# A nanobody on the helices of ribosomal protein bS20

The surface this nanobody covers is mostly helical, with exposed arginines at one end and a histidine beside a small hydrophobic patch at the other. It belongs to small ribosomal subunit protein bS20 from Planctomycetota. Every structure and binding outcome here comes from a prediction model, and none has been measured.

Target: MPNSNSATKRLRQNVTRRDRNRAVKSDLRTQLRKVHAAVAAGDVATAEAEFIVVAKKLDQAGSSKIMHRNTASRTKSRLQKAIKAVKQKAAQ

Starting nanobody: EVQLVESGGGLVQAGGSLRLFCAASGFTLSDYIIAWLRQAPGKRREWVALIDKNEPPIYADSVKDRFTISRDNAKNTVSLQMNSLKPEDTAIYFCARLDEDFVYLWGQGTQVTVSS

Predicted starting complex, target first:
Amino acid sequence: MPNSNSATKRLRQNVTRRDRNRAVKSDLRTQLRKVHAAVAAGDVATAEAEFIVVAKKLDQAGSSKIMHRNTASRTKSRLQKAIKAVKQKAAQ
Amino acid sequence: EVQLVESGGGLVQAGGSLRLFCAASGFTLSDYIIAWLRQAPGKRREWVALIDKNEPPIYADSVKDRFTISRDNAKNTVSLQMNSLKPEDTAIYFCARLDEDFVYLWGQGTQVTVSS
């Protein structure tokens, strides 16, 4: 069964795209875990620094449809709330 | 009842090794992010290592390449292998269950003391 050059190219592109998307999701989960760890430790400075990184990645994932925009927005909101709570405890 | 119990702490010479264990009851460890944190006297708590379902573990820079976190799903435990221990590693080590809503479950901690 002959494969056209266009069909073969499209198959290679699909595999590469899947690998890139998997890497983006894995990287995003890693950055989320770093914020969780900093919040658990009560480390406001680290939590805020890691949040800036992860918020950008969440926006990019929502825009590229790797993640639903509503899920990305809800995740950012939960992180912001958790960091605010740690900041309030540290100020007291 | 949902619990985490740490064990394996003790006194060890600098350069030595120690393995900590965290046993869970009342829930399945592999469904959650599990972290080791530590707190030295007079210092704030800091995270050490973290393991999540289907993801590689992550480590704080201060323990990278010396500590290894692993999970035994059959025993419902997480362990922390600590090699090349330094006096700076002296702390109470806590196992914690983290979730996406920032609801934490903590063990009572296990003391690790590294003498010079």

Numbering runs sequentially along each chain, without an antibody numbering scheme. At the start, the binder's CDR2 loop meets target R29 and R33, while CDR3 reaches target H36, V39, A40 and R78. Framework residues cover target A37, A40 and A41. Each round makes substitutions in the best design so far and is judged against it.

## The CDR2 and CDR3 contacts

Round 1: what does L50A+P56L+I58L do?

Result: The variant is predicted to bind much more weakly. Binder L50 and I58 originally pack against target R33, and the backbone of binder P56 hydrogen-bonds to it. Trimming one side chain, reshaping another and removing a rigid proline may disrupt this cradle, though no reliable pose emerges to show how.

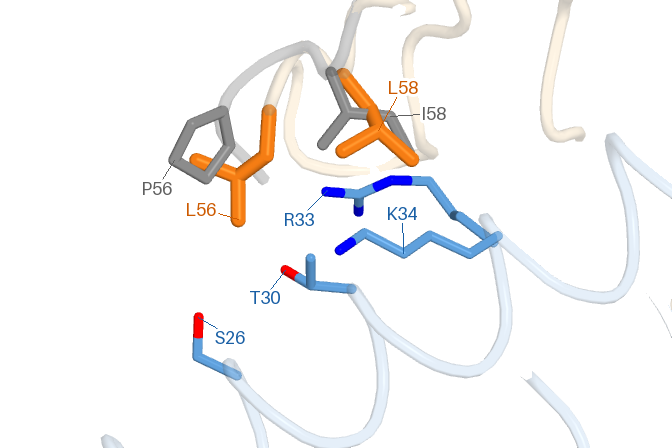
I58L and P56L near target S26, T30, R33 and K34, with old side chains gray, new ones orange and target residues blue. Throughout, dashed lines are the polar contacts of just the one model drawn; the text goes by what most predictions agree on, which may be fewer bonds.

Round 2: how does I58L+D99E+Y104N fare?

Result: It is a far poorer predicted binder. In the starting design, binder I58 rests on target R33, the D99 backbone hydrogen-bonds to target H36, and Y104 covers target V39 and A40. With both loops altered and no dependable placement, the cause stays open.

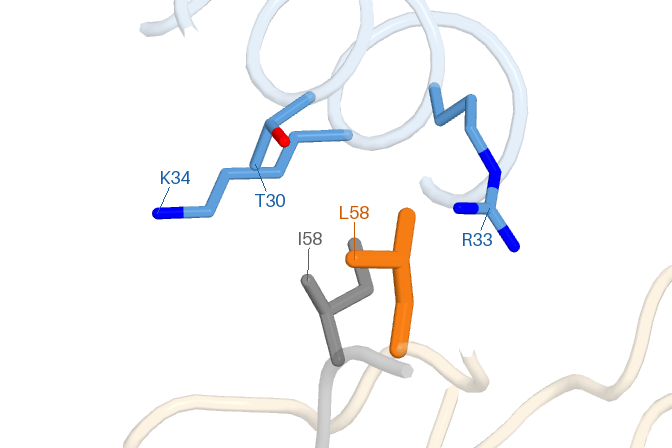
I58L beside target T30, R33 and K34.

Round 3: what follows from I33V+L50F+F102L?

Result: The predicted effect is strongly negative, and the pose becomes uncertain. Binder F102 normally lies against target H36, V39, L79 and A82, a surface leucine may cover less well. By target R33, the marginal contact residue I33 shrinks and L50 grows, so crowding is another possibility.

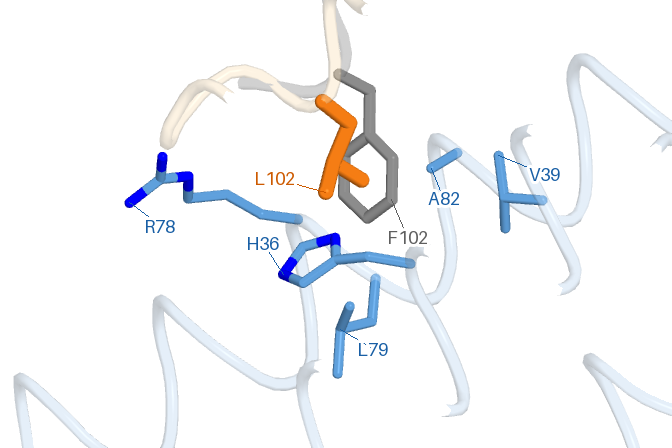
F102L with target H36, V39, R78, L79 and A82.

Round 4: how about L98F+D101V+F102Y?

Result: This set is expected to reduce affinity sharply. Valine cannot reproduce the salt bridge from binder D101 to target R78, and the other substitutions add bulk to residues touching target H36. The model cannot place the variant confidently, so these remain only possible causes.

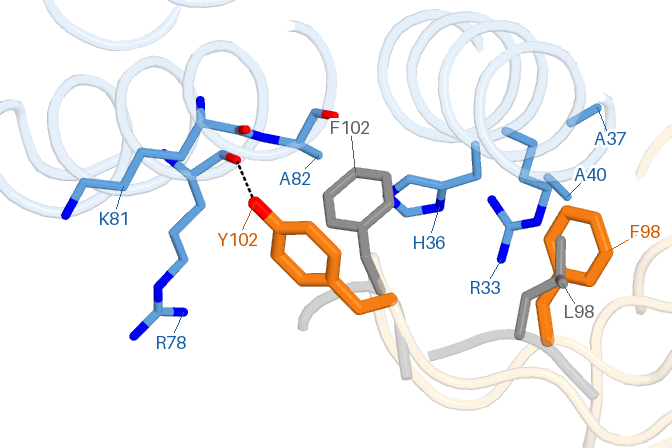
F102Y and L98F near target H36, A40, R78 and A82.

Round 5: what happens with I33T+I58S+Y104M?

Result: The combination is predicted to be very damaging, leaving no trustworthy pose. Small polar residues replace the binder isoleucines near target R33, while methionine replaces the ring over target V39 and A40. Less hydrophobic cover for the arginine's long stem is one plausible cost.

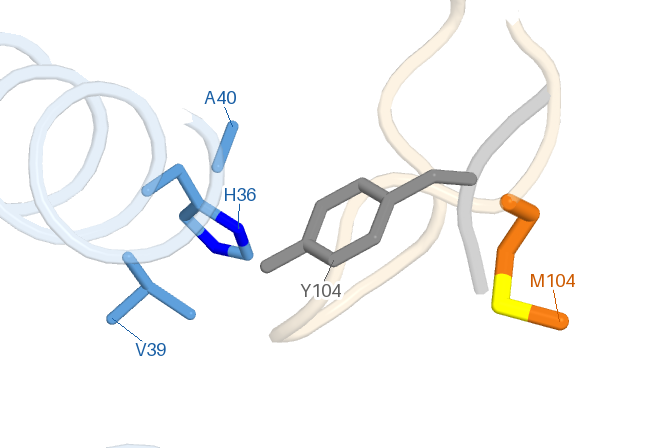
Y104M, laid onto the earlier design's pose, near target H36, V39 and A40.

Round 6: what is the effect of D52N+L98V?

Result: Predicted binding is much weaker. Asparagine removes the charge that pairs binder D52 with target R29, and valine shortens the side chain resting on target H36. Either could matter, and the modelled complex is too uncertain to say.

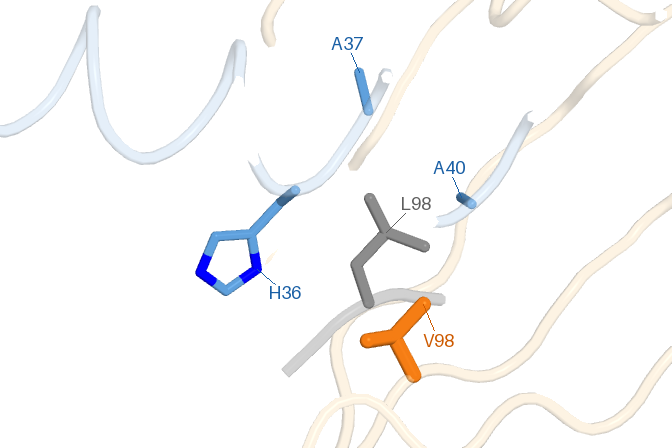
L98V beside target H36, A37 and A40.

## Around target R29 and R33

Round 7: what does E55Y+D101N change?

Result: The pair is predicted to be tolerated, with about the same affinity, and the starting design stays. Binder E55 gives up a salt bridge to target R29, a hydrogen bond to S26 and packing on R33; the tyrosine instead lies against S26 and R29. Binder N101 loses the bridge to target R78. Those charge pairs appear dispensable, or the ring compensates.

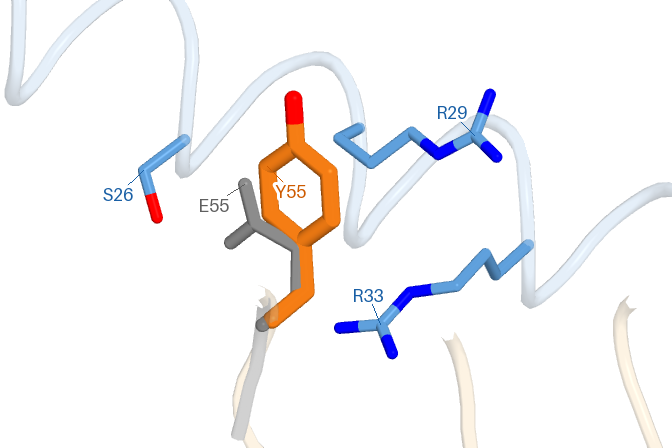
E55Y with target S26, R29 and R33.

Round 8: what about D52E+E55Y+D101N?

Result: This variant is predicted to bind more tightly and becomes the best design so far, carrying all three substitutions forward. It differs from round 7 only by D52E, which earns the credit in this background. Aspartate forms a salt bridge with target R29; glutamate, one carbon longer, also bridges to R33, probably thanks to its reach. Binder Y55 rests on target R29, while N101 only grazes R78.

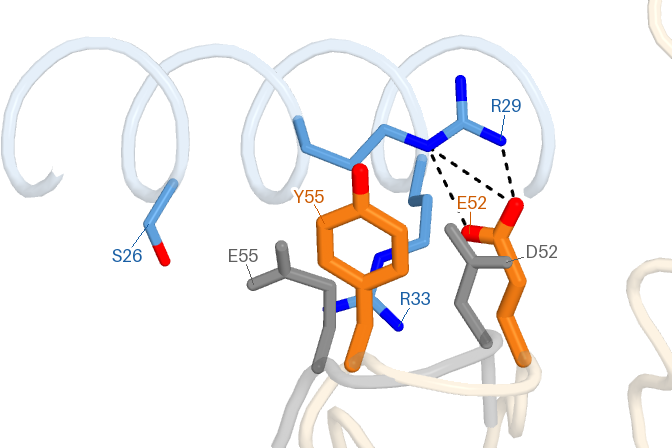
E55Y and D52E with target S26, R29 and R33.

Round 9: how does Y55L+E100G compare?

Result: It is expected to reduce affinity. Binder L55 keeps the contact with target R29 and adds R33, while position 100 skims target H36 and R78 before and after. The contacts do not explain the decline, although a flat ring may suit arginine better than leucine does.

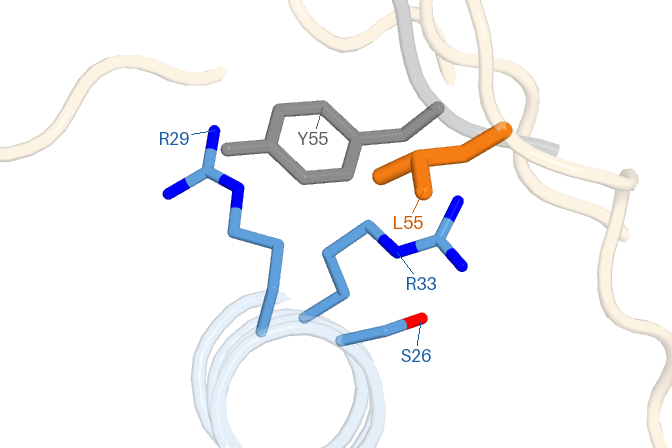
Y55L near target S26, R29 and R33.

## The patch from target H36 to A40

Round 10: what comes of L98F+Y104F?

Result: The predicted effect is about neutral, and neither is kept. Binder position 98 retains target H36 but loses A40, while position 104 retains A40 but loses V39. The backbone hydrogen bond from binder P56 to target R33 also goes. The new rings bring no evident benefit.

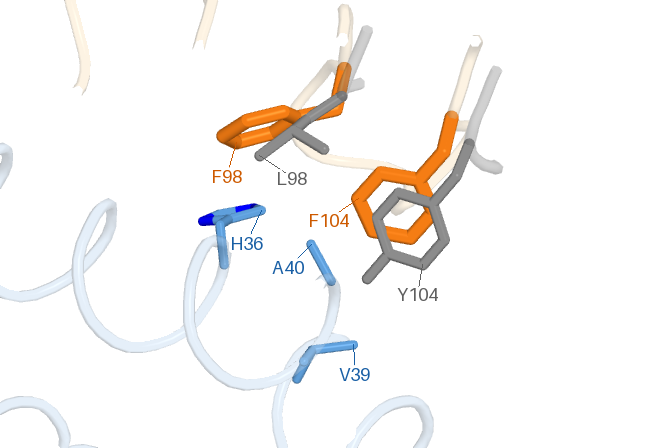
Y104F and L98F beside target H36, V39 and A40.

Round 11: what does Y59H+Y104N do?

Result: The pair is expected to enhance affinity greatly, and both join the best design so far. The nanobody shifts on the target. Binder N104 abandons the tyrosine's contacts with target V39 and A40, while H59 brushes target K34, which Y59 does not steadily touch.

Elsewhere, binder I33 gains packing on target R33, and W47 on A38. Binder L50 and P56 lose their hold on target R33, L37 leaves A40, and binder E46 approaches the like-charged target D43. The gain probably comes from the new seating as a whole. Neither substitution is isolated, and Y104N also features in round 2, where predicted binding falls.

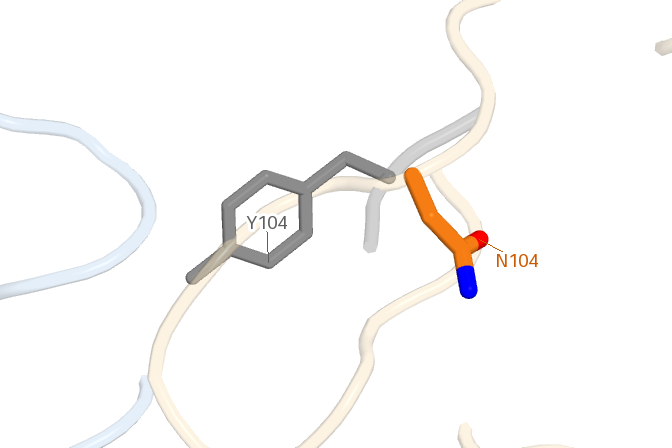
Y104N, with the old binder laid onto the new pose and no target residue close enough to draw.

## Both loops along the helix

Round 12: how does E52R+I58R+F102I fare?

Result: It is predicted to bind far more weakly, with no credible pose. Binder E52 pairs with target R29 and R33, and I58 now lies across T30, R33 and K34, so arginines here would probably be repelled. Binder F102 by now only grazes target A40, making its replacement a less obvious cause.

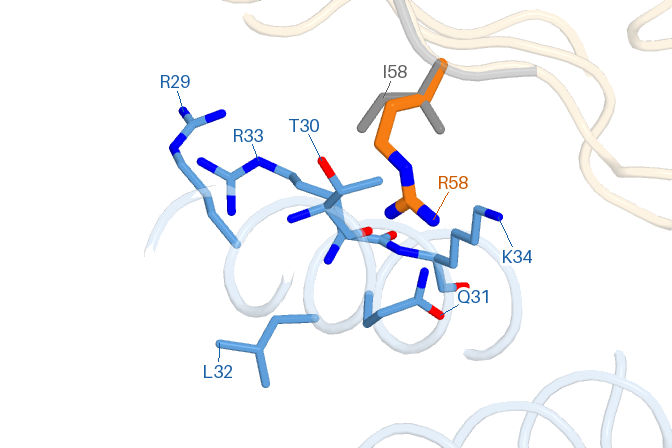
I58R, laid onto the earlier design's pose, near target R29, T30, R33 and K34.

Round 13: what follows from L98F+N101A?

Result: The variant is a much poorer predicted binder. Binder N101 now packs against target H36 and V39 and shares a backbone-to-backbone hydrogen bond with A40; alanine keeps only glancing contacts. Binder F98 gains packing on target H36 and A40, but the pose moves and W47 loses target K34 and A38. New contacts from binder L37, R45 and L50 apparently cannot compensate.

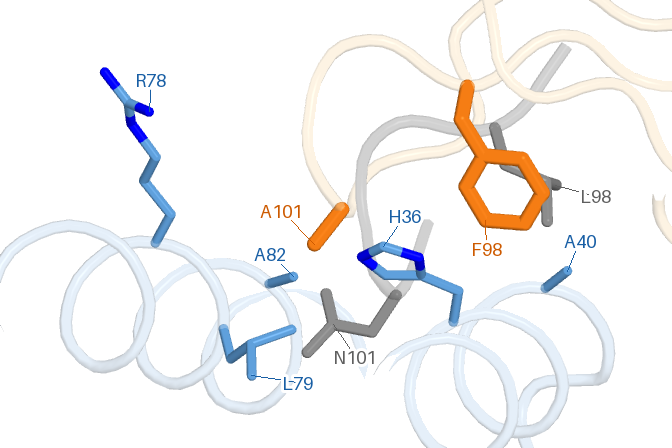
N101A and L98F, with the old binder laid onto the new pose, near target H36, A40 and R78.

Round 14: what happens with I33F+E52D?

Result: The predicted effect is negative. Binder F33 loses the isoleucine's packing on target R33, and D52 bridges to R33 but no longer to R29. Binder I58 also slips off target T30, although P56 and N101 gain hydrogen bonds. This fits the preference for glutamate in round 8, but I33F may contribute.

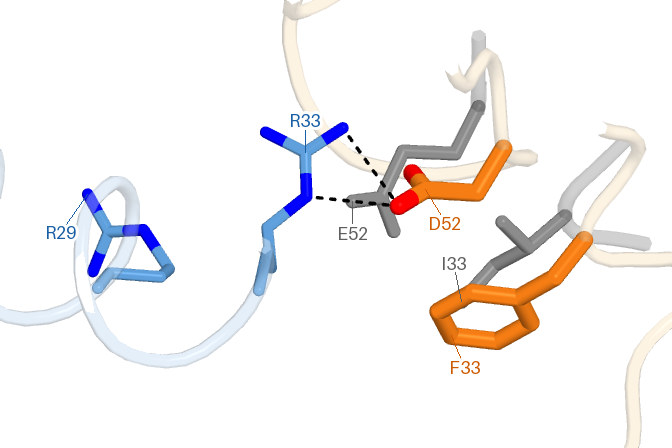
E52D and I33F beside target R29 and R33.

Round 15: how about L50N+L98W?

Result: This pair is predicted to be severely damaging. Binder L50 only skims target R33 and A37, and L98 only skims A40, so little direct packing is at stake. Tryptophan may be too large, or asparagine poorly accommodated; without a settled pose, both are guesses.

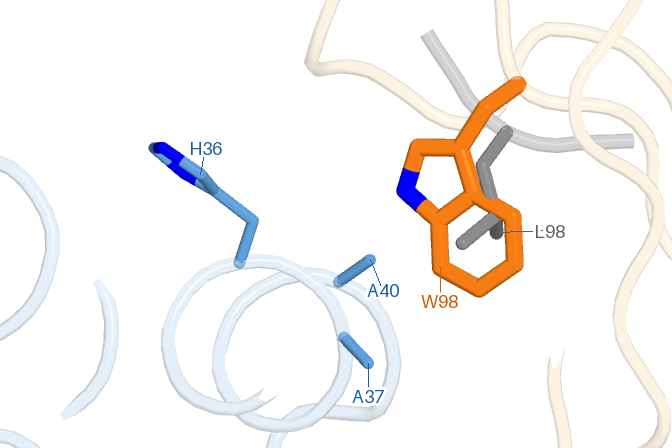
L98W near target H36, A37 and A40.

Round 16: what does E100N+V103I change?

Result: The variant is predicted to bind more weakly. Binder N100 loses the glutamate's packing on target H36, while I103 touches A40 just as valine does. Neighbouring N101 loses both target V39 and its backbone bond to A40, suggesting a disturbed loop.

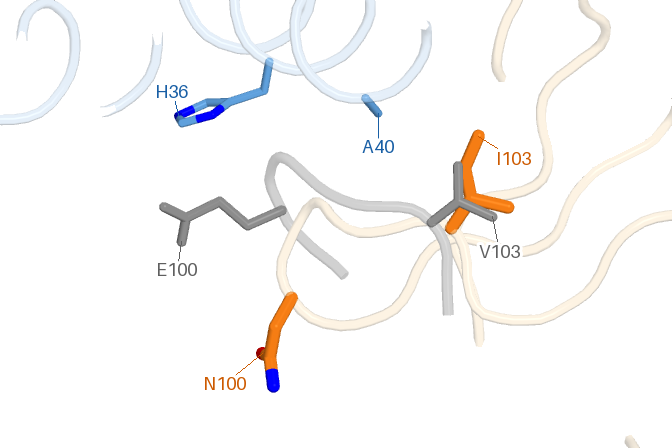
V103I and E100N with target H36 and A40.

Round 17: what is the effect of D31S+L50T?

Result: The pair is predicted to be advantageous, and both enter the best design so far. Binder position 31 makes no steady contact either way, and T50 skims target R33 and A37 as leucine does, so any effect seems indirect. Binder R44 gains packing on target A90, Y55 gains R33, and W47 forms a backbone hydrogen bond with target D43. Meanwhile binder I33 leaves target R33, W47 leaves A38, and E52 loses its bridge to R29, which is evidently not essential.

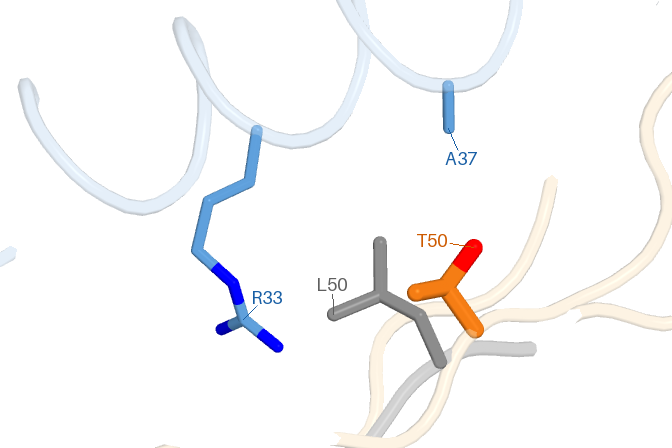
L50T beside target R33 and A37.

Round 18: how does L29V+E100G compare?

Result: Predicted affinity is essentially unchanged, and neither is carried forward. Binder position 29 has no steady target contact with either residue. G100 trades the glutamate's packing on target H36 for light touches on H36 and A40, suggesting that this side chain matters little here.

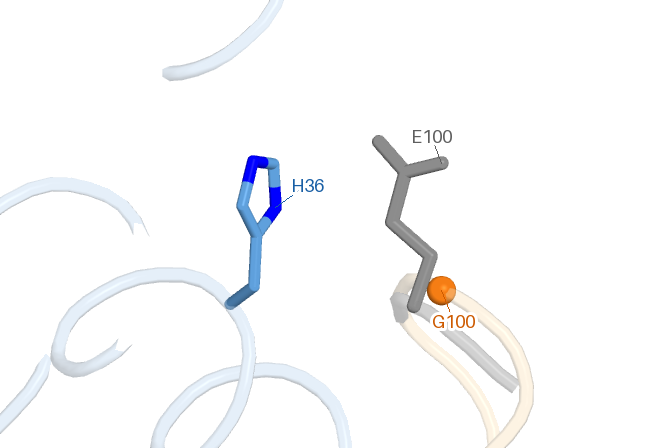
E100G beside target H36.

## What the target wants

The overall best design comes from round 17 and carries D31S+L50T+D52E+E55Y+Y59H+D101N+Y104N. It has a confidently modelled interface and is predicted to bind much more tightly than the starting nanobody.

Final sequence: EVQLVESGGGLVQAGGSLRLFCAASGFTLSSYIIAWLRQAPGKRREWVATIEKNYPPIHADSVKDRFTISRDNAKNTVSLQMNSLKPEDTAIYFCARLDENFVNLWGQGTQVTVSS

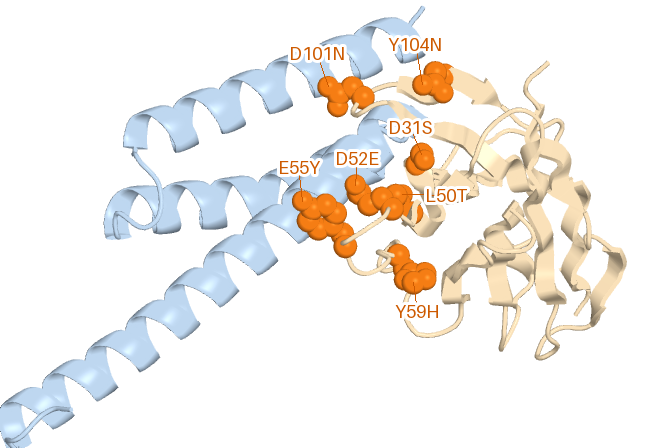
The whole final complex, with the target pale blue, the binder pale orange and side chains that differ from the start as orange spheres.

The predictions favor a binder that surrounds target R33. Glutamate at binder position 52 supplies the opposite charge and is the best-supported single substitution. Y55 lies against target R29 and R33, P56 offers a backbone hydrogen bond to R33, and hydrophobic I58 packs on R33 and K34. Every variant replacing I58 is a much poorer predicted binder, though always with other changes.

Farther along, the predictions favor modest side chains: binder L98 on target A37 and A40, and polar N101 hydrogen-bonding to H36 while touching V39. Binder positions 50 and 104 can be small and polar in this setting. The framework is worth preserving too, with W47 on target K34 and A37, L37 on A41, D61 paired with K34, and R44 and R45 bonding to the target backbone at A90 and A41.

The predictions argue against positive charge facing target R29, R33 and K34, against shortening or neutralizing the acid at binder position 52, and against stripping N101 to alanine. Extra bulk at position 98 never accompanies a predicted gain. Because most substitutions are tested together, these preferences are best applied to a similar pose.